Researcher: The binder covers a patch of strands, loops and glutamate-rich helix on a DUF1902 domain-containing protein from Alcaligenaceae. It is an antibody Fv, numbered sequentially along each chain.

Target: MYRVGLPFWKQVARAGLRVSFRVDVSYDKEAQVYLATSPDLKGFIVEAASMDELAREANEVVCMLMETKLHSSKAKAEPIYHHIGAAVASA

Starting design: VH: QVQLVQSGAEVKKPGSSVKVSCKASGGSFKSSAFTISWVRQAPGQGLEWMGGIYVTVDFTNYAQKFQGRVTITADESTSTAYMELSSLRSEDTAVYYCARSRLRRRNNVWGQGTTVTVSS VL: DIQMTQSPSSVSTSVGDRVTITCRASQDISYRLAWYQQKPGKAPKLLIYDATKLQSGVPSRFSGSGSGTDFTLTISTLQPEDFATYYCQQYRFLTSTFGGGTKVDIK

Predicted complex (target, then binder):
Amino acid sequence: MYRVGLPFWKQVARAGLRVSFRVDVSYDKEAQVYLATSPDLKGFIVEAASMDELAREANEVVCMLMETKLHSSKAKAEPIYHHIGAAVASA
Amino acid sequence: QVQLVQSGAEVKKPGSSVKVSCKASGGSFKSSAFTISWVRQAPGQGLEWMGGIYVTVDFTNYAQKFQGRVTITADESTSTAYMELSSLRSEDTAVYYCARSRLRRRNNVWGQGTTVTVSS
Amino acid sequence: DIQMTQSPSSVSTSVGDRVTITCRASQDISYRLAWYQQKPGKAPKLLIYDATKLQSGVPSRFSGSGSGTDFTLTISTLQPEDFATYYCQQYRFLTSTFGGGTKVDIK
Repeated sequence: MYRVGLPFWKQVARAGLRVSFRVDVSYDKEAQVYLATSPDLKGFIVEAASMDELAREANEVVCMLMETKLHSSKAKAEPIYHHIGAAVASA
Repeated sequence: QVQLVQSGAEVKKPGSSVKVSCKASGGSFKSSAFTISWVRQAPGQGLEWMGGIYVTVDFTNYAQKFQGRVTITADESTSTAYMELSSLRSEDTAVYYCARSRLRRRNNVWGQGTTVTVSS
Repeated sequence: DIQMTQSPSSVSTSVGDRVTITCRASQDISYRLAWYQQKPGKAPKLLIYDATKLQSGVPSRFSGSGSGTDFTLTISTLQPEDFATYYCQQYRFLTSTFGGGTKVDIK
């Protein structure tokens, strides 16, 4: 899949092709939540007390961000999860 | 315990701009889960969310009503967030609060409020 | 932006009474709703988050219910310190909206 942030990724997504974006998942011990951010999709910021909640929230946020960035409800972006740090790796 | 300390009261003329600061003390912006939100309250009126910033990723979002007039920024090195409202009108007279939350929930740390009065 | 309709706008009541305040969202906000208490001259205080979860340090007489578009804050047995204005806030997506507020006054 073509990655969000590469040249012309918006045109690829508007053409109906699936695009991907990296998601870094960590556990913030001070806040006691899982945190998901993306190096590829600015504004993708999700926190939740559980990984199940995180995944549900992430799906809602990505849909909204695609509409905002592309002015289109047709674009689909697939998260590619990477766990960061020891606490997240154990989940 | 983190405290949010806001800049002092301001009196402004219509058409001008105001920039209110919000400094975190007793802590920092180091946790990636924190956001700074700006909420205002006109005299005798309810709360109105203006916008917010995710400080560690420098991402902002604004209420539709304020899009184009408000700019929210943060300086991590000084643990200070800023809200600038331009093209001021008399209906912008309000108390302006900053608040820190864990993203959009589960934090109730509020600044003391900054009174902005817009009059000719 | 999502509209939040809060009712009633005010209620006159007595210590010991059960108080119920409602908020309705213009579209589905799932469970992404908070309730705040505000006393004159003070910043708001968080009571309930994620529709039903009690914030630490908040008395158990406060409870929240609902999901989707209809939400309720209940004070089971009103205390003297509970006379205040209450606000709901939605935060489903990247923007947020407060309800119009409900003033709870002594009868």

Modeller: All structures and binding effects here are a prediction model's plausible guesses, not measurements. At the start, the heavy chain lies mainly over the target's strands and loops, around D28, I45 and E47. The light chain faces helical residues E53, E57, E60 and M64.

Researcher: What happens with light R32→Q and light L94→E?

Modeller: The design ranks worse than the start. Light R32, in CDR-L1, forms a salt bridge with target E57, while light L94, in CDR-L3, grazes target G43. The mutant cannot be placed reliably, so its contacts are unknown. Removing positive charge and adding negative charge plausibly suits this acidic surface poorly.

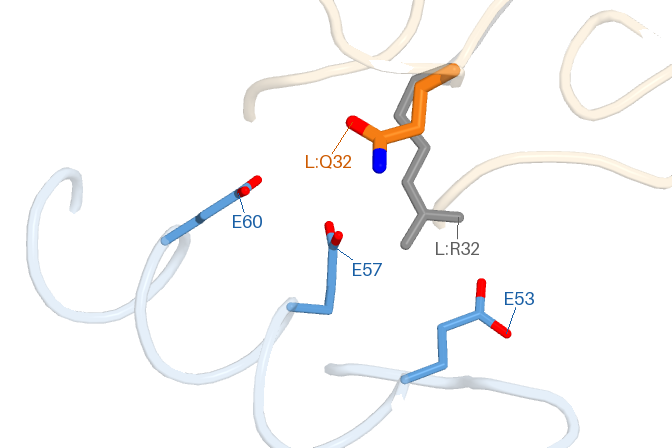
Light R32→Q overlaid on the earlier pose near target E53, E57 and E60, with old side chains gray, new ones orange and target residues blue. The close-ups each come from a single predicted structure, whose polar contacts are dashed; a bond that most other predictions lack is treated as absent in the text.

Researcher: And light L94→V alone?

Modeller: It ranks about the same, so the starting design stays. Valine, like leucine, only brushes target G43, so shortening this hydrophobic side chain seems to matter little.

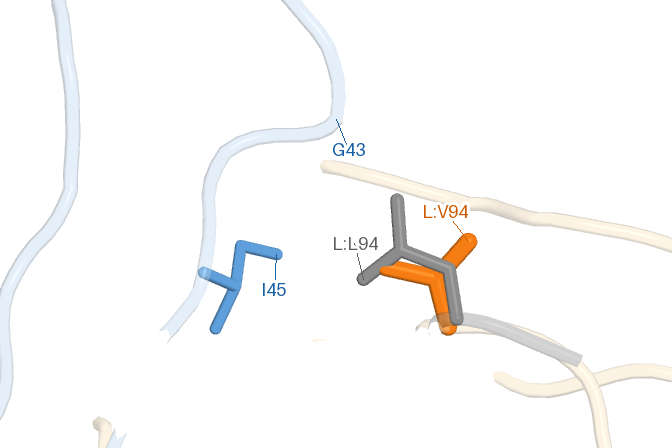
Light L94→V near target G43 and I45, with the old binder overlaid on the new pose.

Researcher: What about heavy F59→L with heavy R105→K?

Modeller: Predicted binding is essentially unchanged, and neither is kept. In CDR-H2, heavy F59 rests against target K42, G43 and I45; leucine retains only I45. In CDR-H3, lysine gives up the packing and salt bridge that heavy R105 makes with target E47. New contacts may compensate: heavy A33 meets target D28, and heavy R104 pairs with target E53.

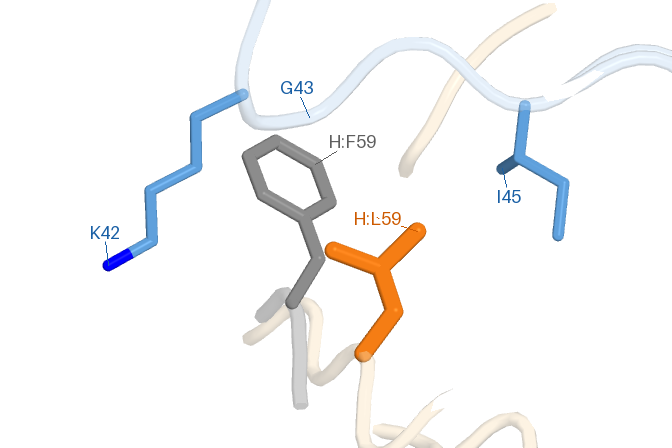
Heavy F59→L beside target K42, G43 and I45.

Researcher: How do heavy R102→P and heavy L103→S fare?

Modeller: This CDR-H3 pair is predicted to bind better and becomes the best design so far. Proline drops the arginine's contact with target A31. Serine replaces leucine's packing against target I45 and E47 with a hydrogen bond to E47, a natural partner for a hydroxyl. The pose shifts: heavy A33 settles against target D28, light R32 against E57 and light F93 against E60, while light R92 loses its salt bridge to E60. Neither mutation can take sole credit.

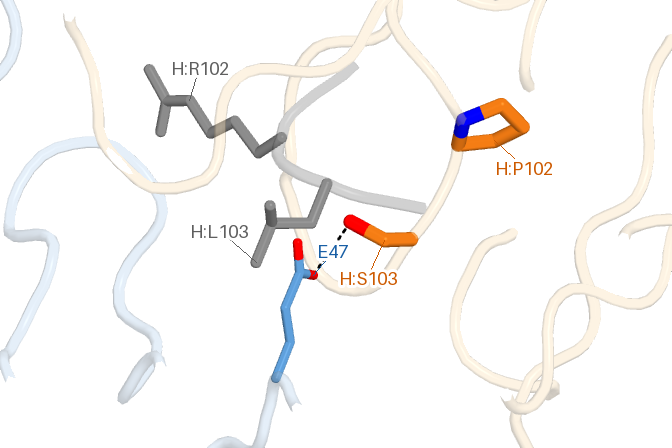
Heavy R102→P and L103→S near target E47, with the old binder overlaid on the new pose.

Researcher: From there, what does heavy P102→G do?

Modeller: It is expected to reduce affinity, so proline stays. Neither residue touches the target consistently, and light R92 and L94 actually gain contacts with target E60 and G43, respectively. The contacts don't explain the drop; perhaps proline steadies a loop that glycine leaves flexible.

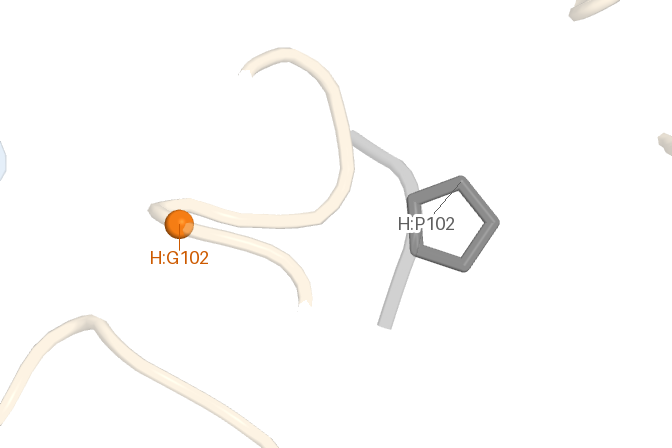
Heavy P102→G, with the old binder overlaid on the new pose.

Researcher: Suppose we make heavy S101→L and light R32→Y.

Modeller: That ranks below the best design so far. Heavy position 101, in CDR-H3, makes no lasting contact either way. Light R32 now forms salt bridges with target E53 and E57 and hydrogen bonds to the E47 backbone. Tyrosine hydrogen bonds to E53 and lies against E57, but has no charge to offer. That may outweigh the new packing of light L94 on target I45.

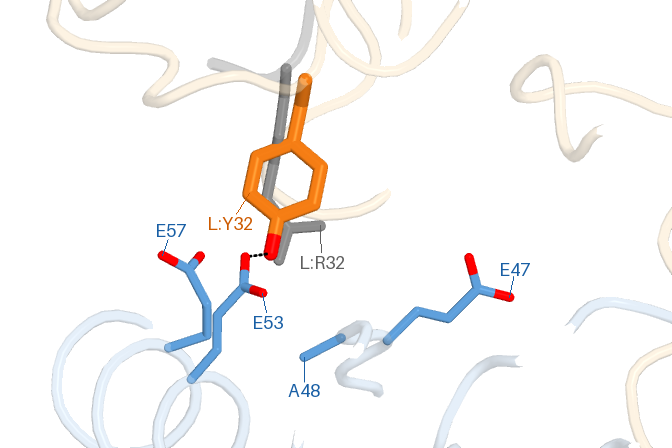
Light R32→Y among target E47, A48, E53 and E57.

Researcher: What about heavy V57→D?

Modeller: By the model, it is far less likely to bind. This CDR-H2 valine lightly touches target T37 and I45. Aspartate hydrogen bonds to the target G43 backbone, but the pose moves, and heavy S32 and A33 lose their backbone hydrogen bonds to target D28. An acid on this acidic target seems to gain a local bond at the expense of a distant anchor.

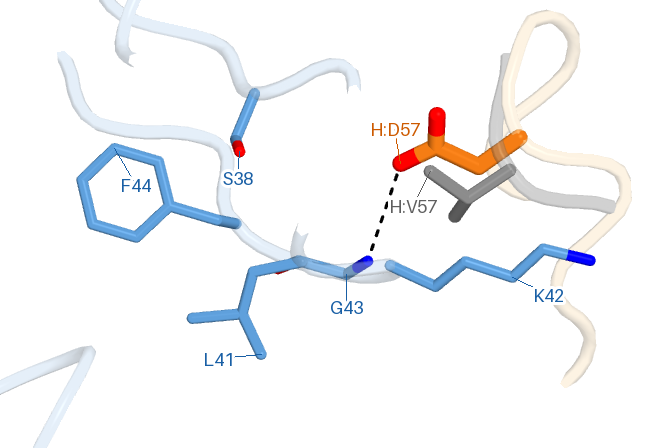
Heavy V57→D near target S38, L41, K42, G43 and F44, with the old binder overlaid on the new pose.

Researcher: And heavy R105→A?

Modeller: It ranks level with the best design so far and is not adopted. In the current pose, neither arginine nor alanine holds a target contact here, suggesting the long side chain is dispensable. Light R32 loses its packing against target E57 without evident cost.

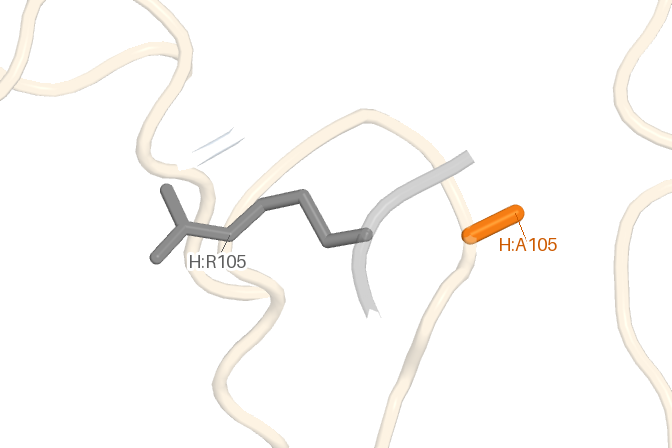
Heavy R105→A, with the old binder overlaid on the new pose.

Researcher: How does heavy S32→H do with light R92→G?

Modeller: The pair is predicted to bind worse. Heavy S32, in CDR-H1, hydrogen bonds to target D28 through backbone and side chain; histidine leans on target L35 instead. Glycine removes the CDR-L3 salt bridge from light R92 to target E57. Light R32 also releases the target E47 backbone, and light F93 leaves target V61. New contacts from heavy R105 and light L94 apparently cannot make up for this.

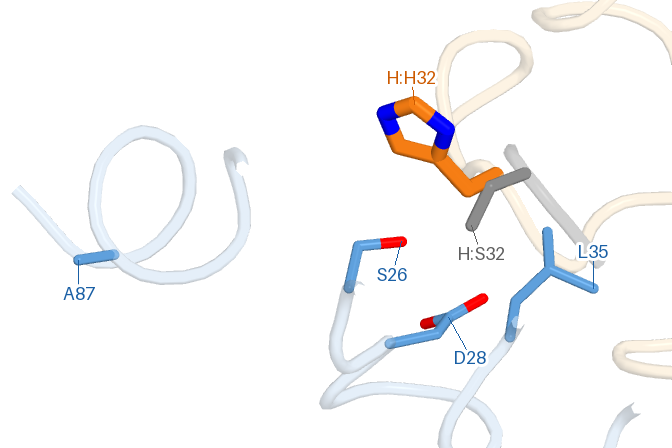
Heavy S32→H near target S26, D28, L35 and A87.

Researcher: What about heavy S103→K and light R32→K?

Modeller: The design ranks worse. Heavy K103 rests on target A31, giving up serine's hydrogen bond to E47. Light K32 keeps the links to target E53 and the E47 backbone but loses E57, perhaps because lysine spans fewer partners than arginine's broad tip. Light R92 gains a salt bridge to target E60, while heavy A33 stops packing against target D28.

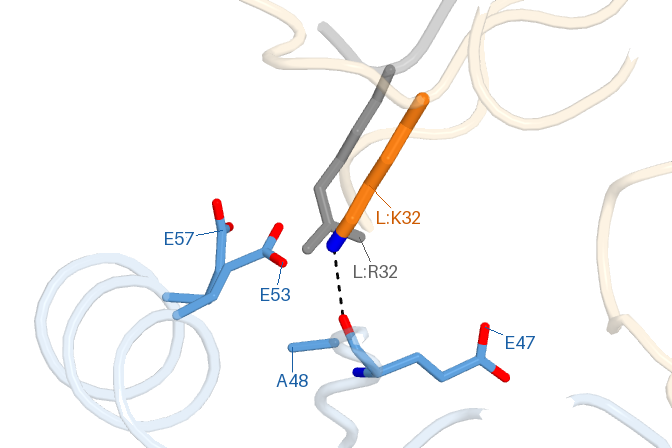
Light R32→K among target E47, A48, E53 and E57.

Researcher: And heavy A33→H with light F93→N?

Modeller: These are expected to reduce affinity sharply. Histidine, in CDR-H1, presses against target D28 and L35 but loses alanine's backbone hydrogen bond to D28. In CDR-L3, light F93 covers target E60, V61 and M64, whereas small, polar asparagine scarcely reaches M64. The pose shifts, also breaking the heavy S32 backbone bond to target D28 and the light R32 salt bridge to target E53. Either mutation could be responsible.

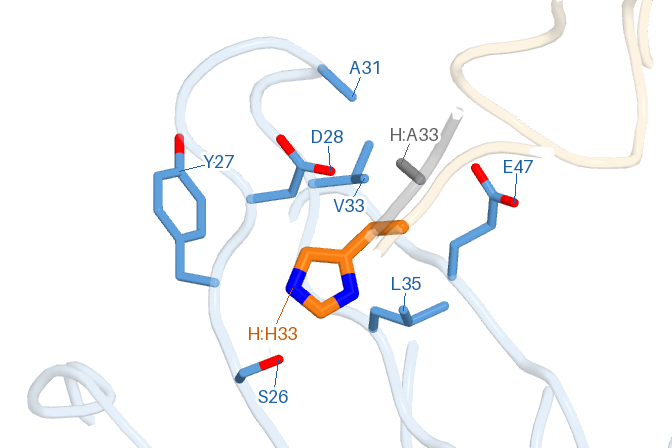
Heavy A33→H amid target S26, Y27, D28, A31, V33, L35 and E47.

Researcher: What do heavy S32→Q and heavy R105→G give?

Modeller: They are expected to enhance affinity, and both carry forward. Glutamine keeps the backbone hydrogen bond to target D28, while its longer side chain bonds to target S26 in place of D28. Heavy position 105 remains without a regular contact, and light R32 lets go of target E57. Reaching S26 is a plausible benefit, though glycine could also help by altering CDR-H3.

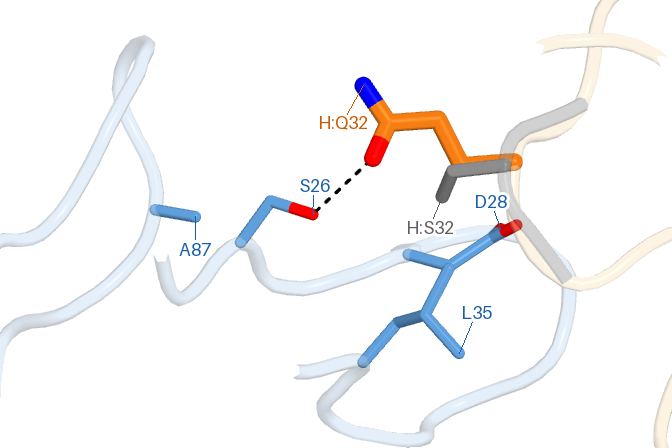
Heavy S32→Q near target S26, D28, L35 and A87.

Researcher: On that design, what about heavy A33→S and light R32→S?

Modeller: It ranks far worse. Heavy S33 preserves alanine's contacts with target D28 and adds a hydrogen bond. Light S32, short and uncharged, loses both target E53 and the E47 backbone. Neighbouring light Y31 also loses E53, and heavy F59 leaves target F44, although light R92 picks up target E60. The contacts point to the missing arginine, but the pairing leaves that unproven.

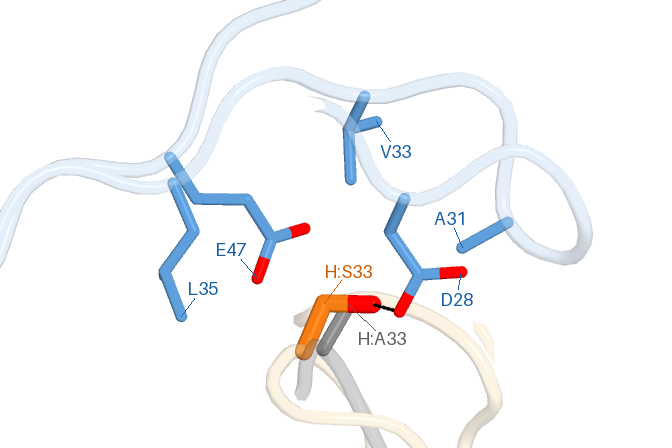
Heavy A33→S near target D28, A31, V33, L35 and E47.

Researcher: And heavy A33→Y alone?

Modeller: It is predicted to bind much worse. Tyrosine lies against target D28 and L35, but the pose shifts and heavy positions 32 and 33 both lose their backbone bonds to D28. Heavy Y54 leaves target L35, and heavy F59 leaves target F44. As with histidine, a ring probably keeps the loop from approaching closely enough.

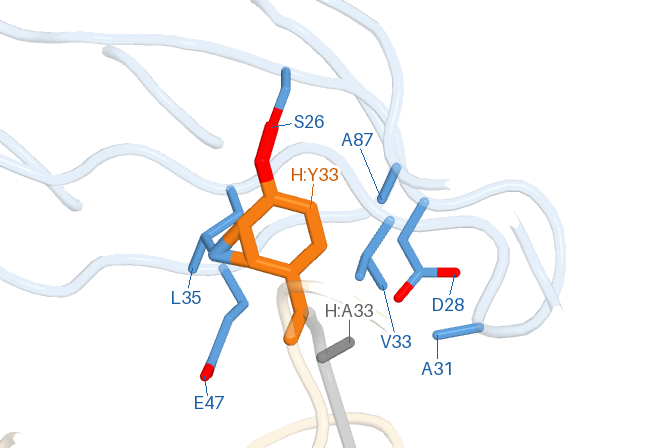
Heavy A33→Y amid target S26, D28, A31, V33, L35, E47 and A87.

Researcher: How about heavy Q32→G with heavy Y54→F?

Modeller: The model makes this less likely to bind. Glycine loses the hydrogen bonds to target S26 and D28, only skimming D28 and L35. In CDR-H2, heavy Y54 packs against target L35 and I45 and hydrogen bonds to E47; phenylalanine, lacking the hydroxyl, keeps only I45. Heavy S31 and light R32 lose their bonds to target D28 and E53, respectively. Gains elsewhere, including a salt bridge from heavy R100 to target E30, seem insufficient.

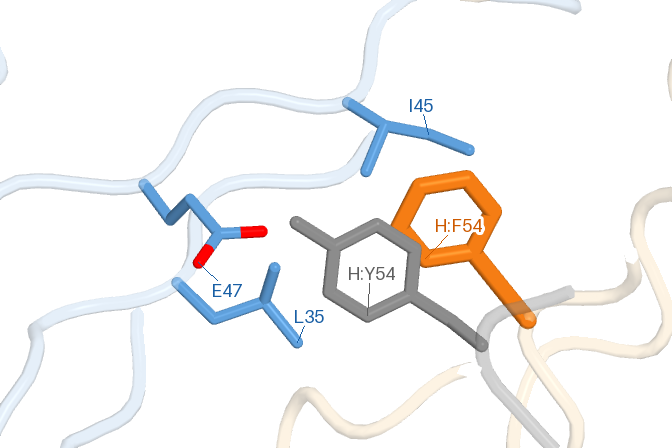
Heavy Y54→F beside target L35, I45 and E47.

Researcher: What does heavy F59→V do?

Modeller: It ranks better and is kept. Valine gives up the ring's contact with target F44 but holds G43 and I45. Heavy V57 now packs against target T37, and heavy N61 hydrogen bonds to the target G43 backbone. A compact side chain may let CDR-H2 sit closer. Leucine brought no net gain earlier, but in a different pose and with another mutation.

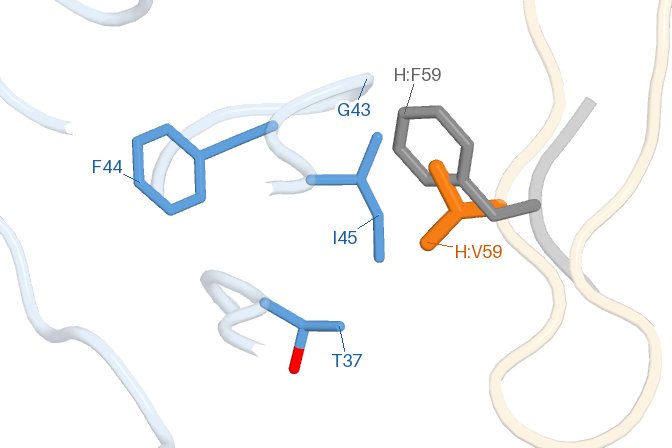
Heavy F59→V near target T37, G43, F44 and I45.

Researcher: Which design comes out best overall?

Modeller: That one, carrying heavy S32→Q, F59→V, R102→P, L103→S and R105→G with the light chain unchanged. It ranks far better than the start, and its interface is confidently predicted.

Final design: VH: QVQLVQSGAEVKKPGSSVKVSCKASGGSFKSQAFTISWVRQAPGQGLEWMGGIYVTVDVTNYAQKFQGRVTITADESTSTAYMELSSLRSEDTAVYYCARSPSRGRNNVWGQGTTVTVSS VL: DIQMTQSPSSVSTSVGDRVTITCRASQDISYRLAWYQQKPGKAPKLLIYDATKLQSGVPSRFSGSGSGTDFTLTISTLQPEDFATYYCQQYRFLTSTFGGGTKVDIK

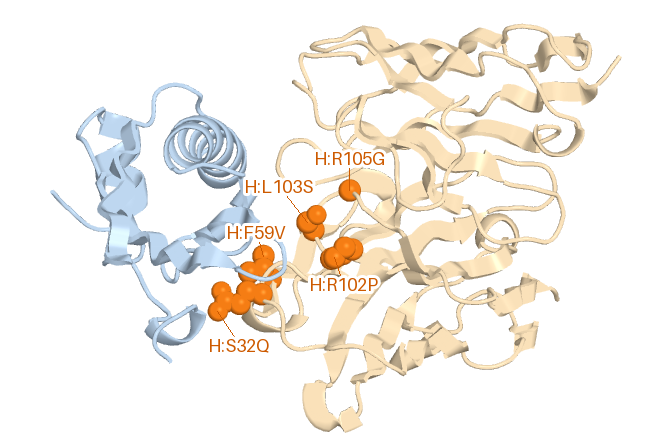
The final complex, with the target pale blue, the binder pale orange and the side chains that differ from the start as orange spheres.

Researcher: So what does this target want from a binder?

Modeller: The predictions favor a close fit at target D28, with hydrogen bonds from heavy S31 and the backbone of heavy Q32 and A33. That suggests a small residue at heavy 33 and a polar one at heavy 32 that reaches target S26. Over target L35, T37, G43 and I45, they favor compact valines at heavy 57 and 59, beside heavy Y54, whose hydroxyl meets target E47. In CDR-H3, proline is preferred to glycine at heavy 102, and the heavy R104 backbone also bonds to E47.

Along the helix, they favor arginines at light 32 and 92 for target E53 and E57, supported by light Y31. Hydrophobic light F93 and L94 cover target V61, M64 and L65. They disfavor a ring at heavy 33 and an acid at heavy 57. Replacing light R32 also looks risky: every design that does so ranks worse, though each carries a second mutation.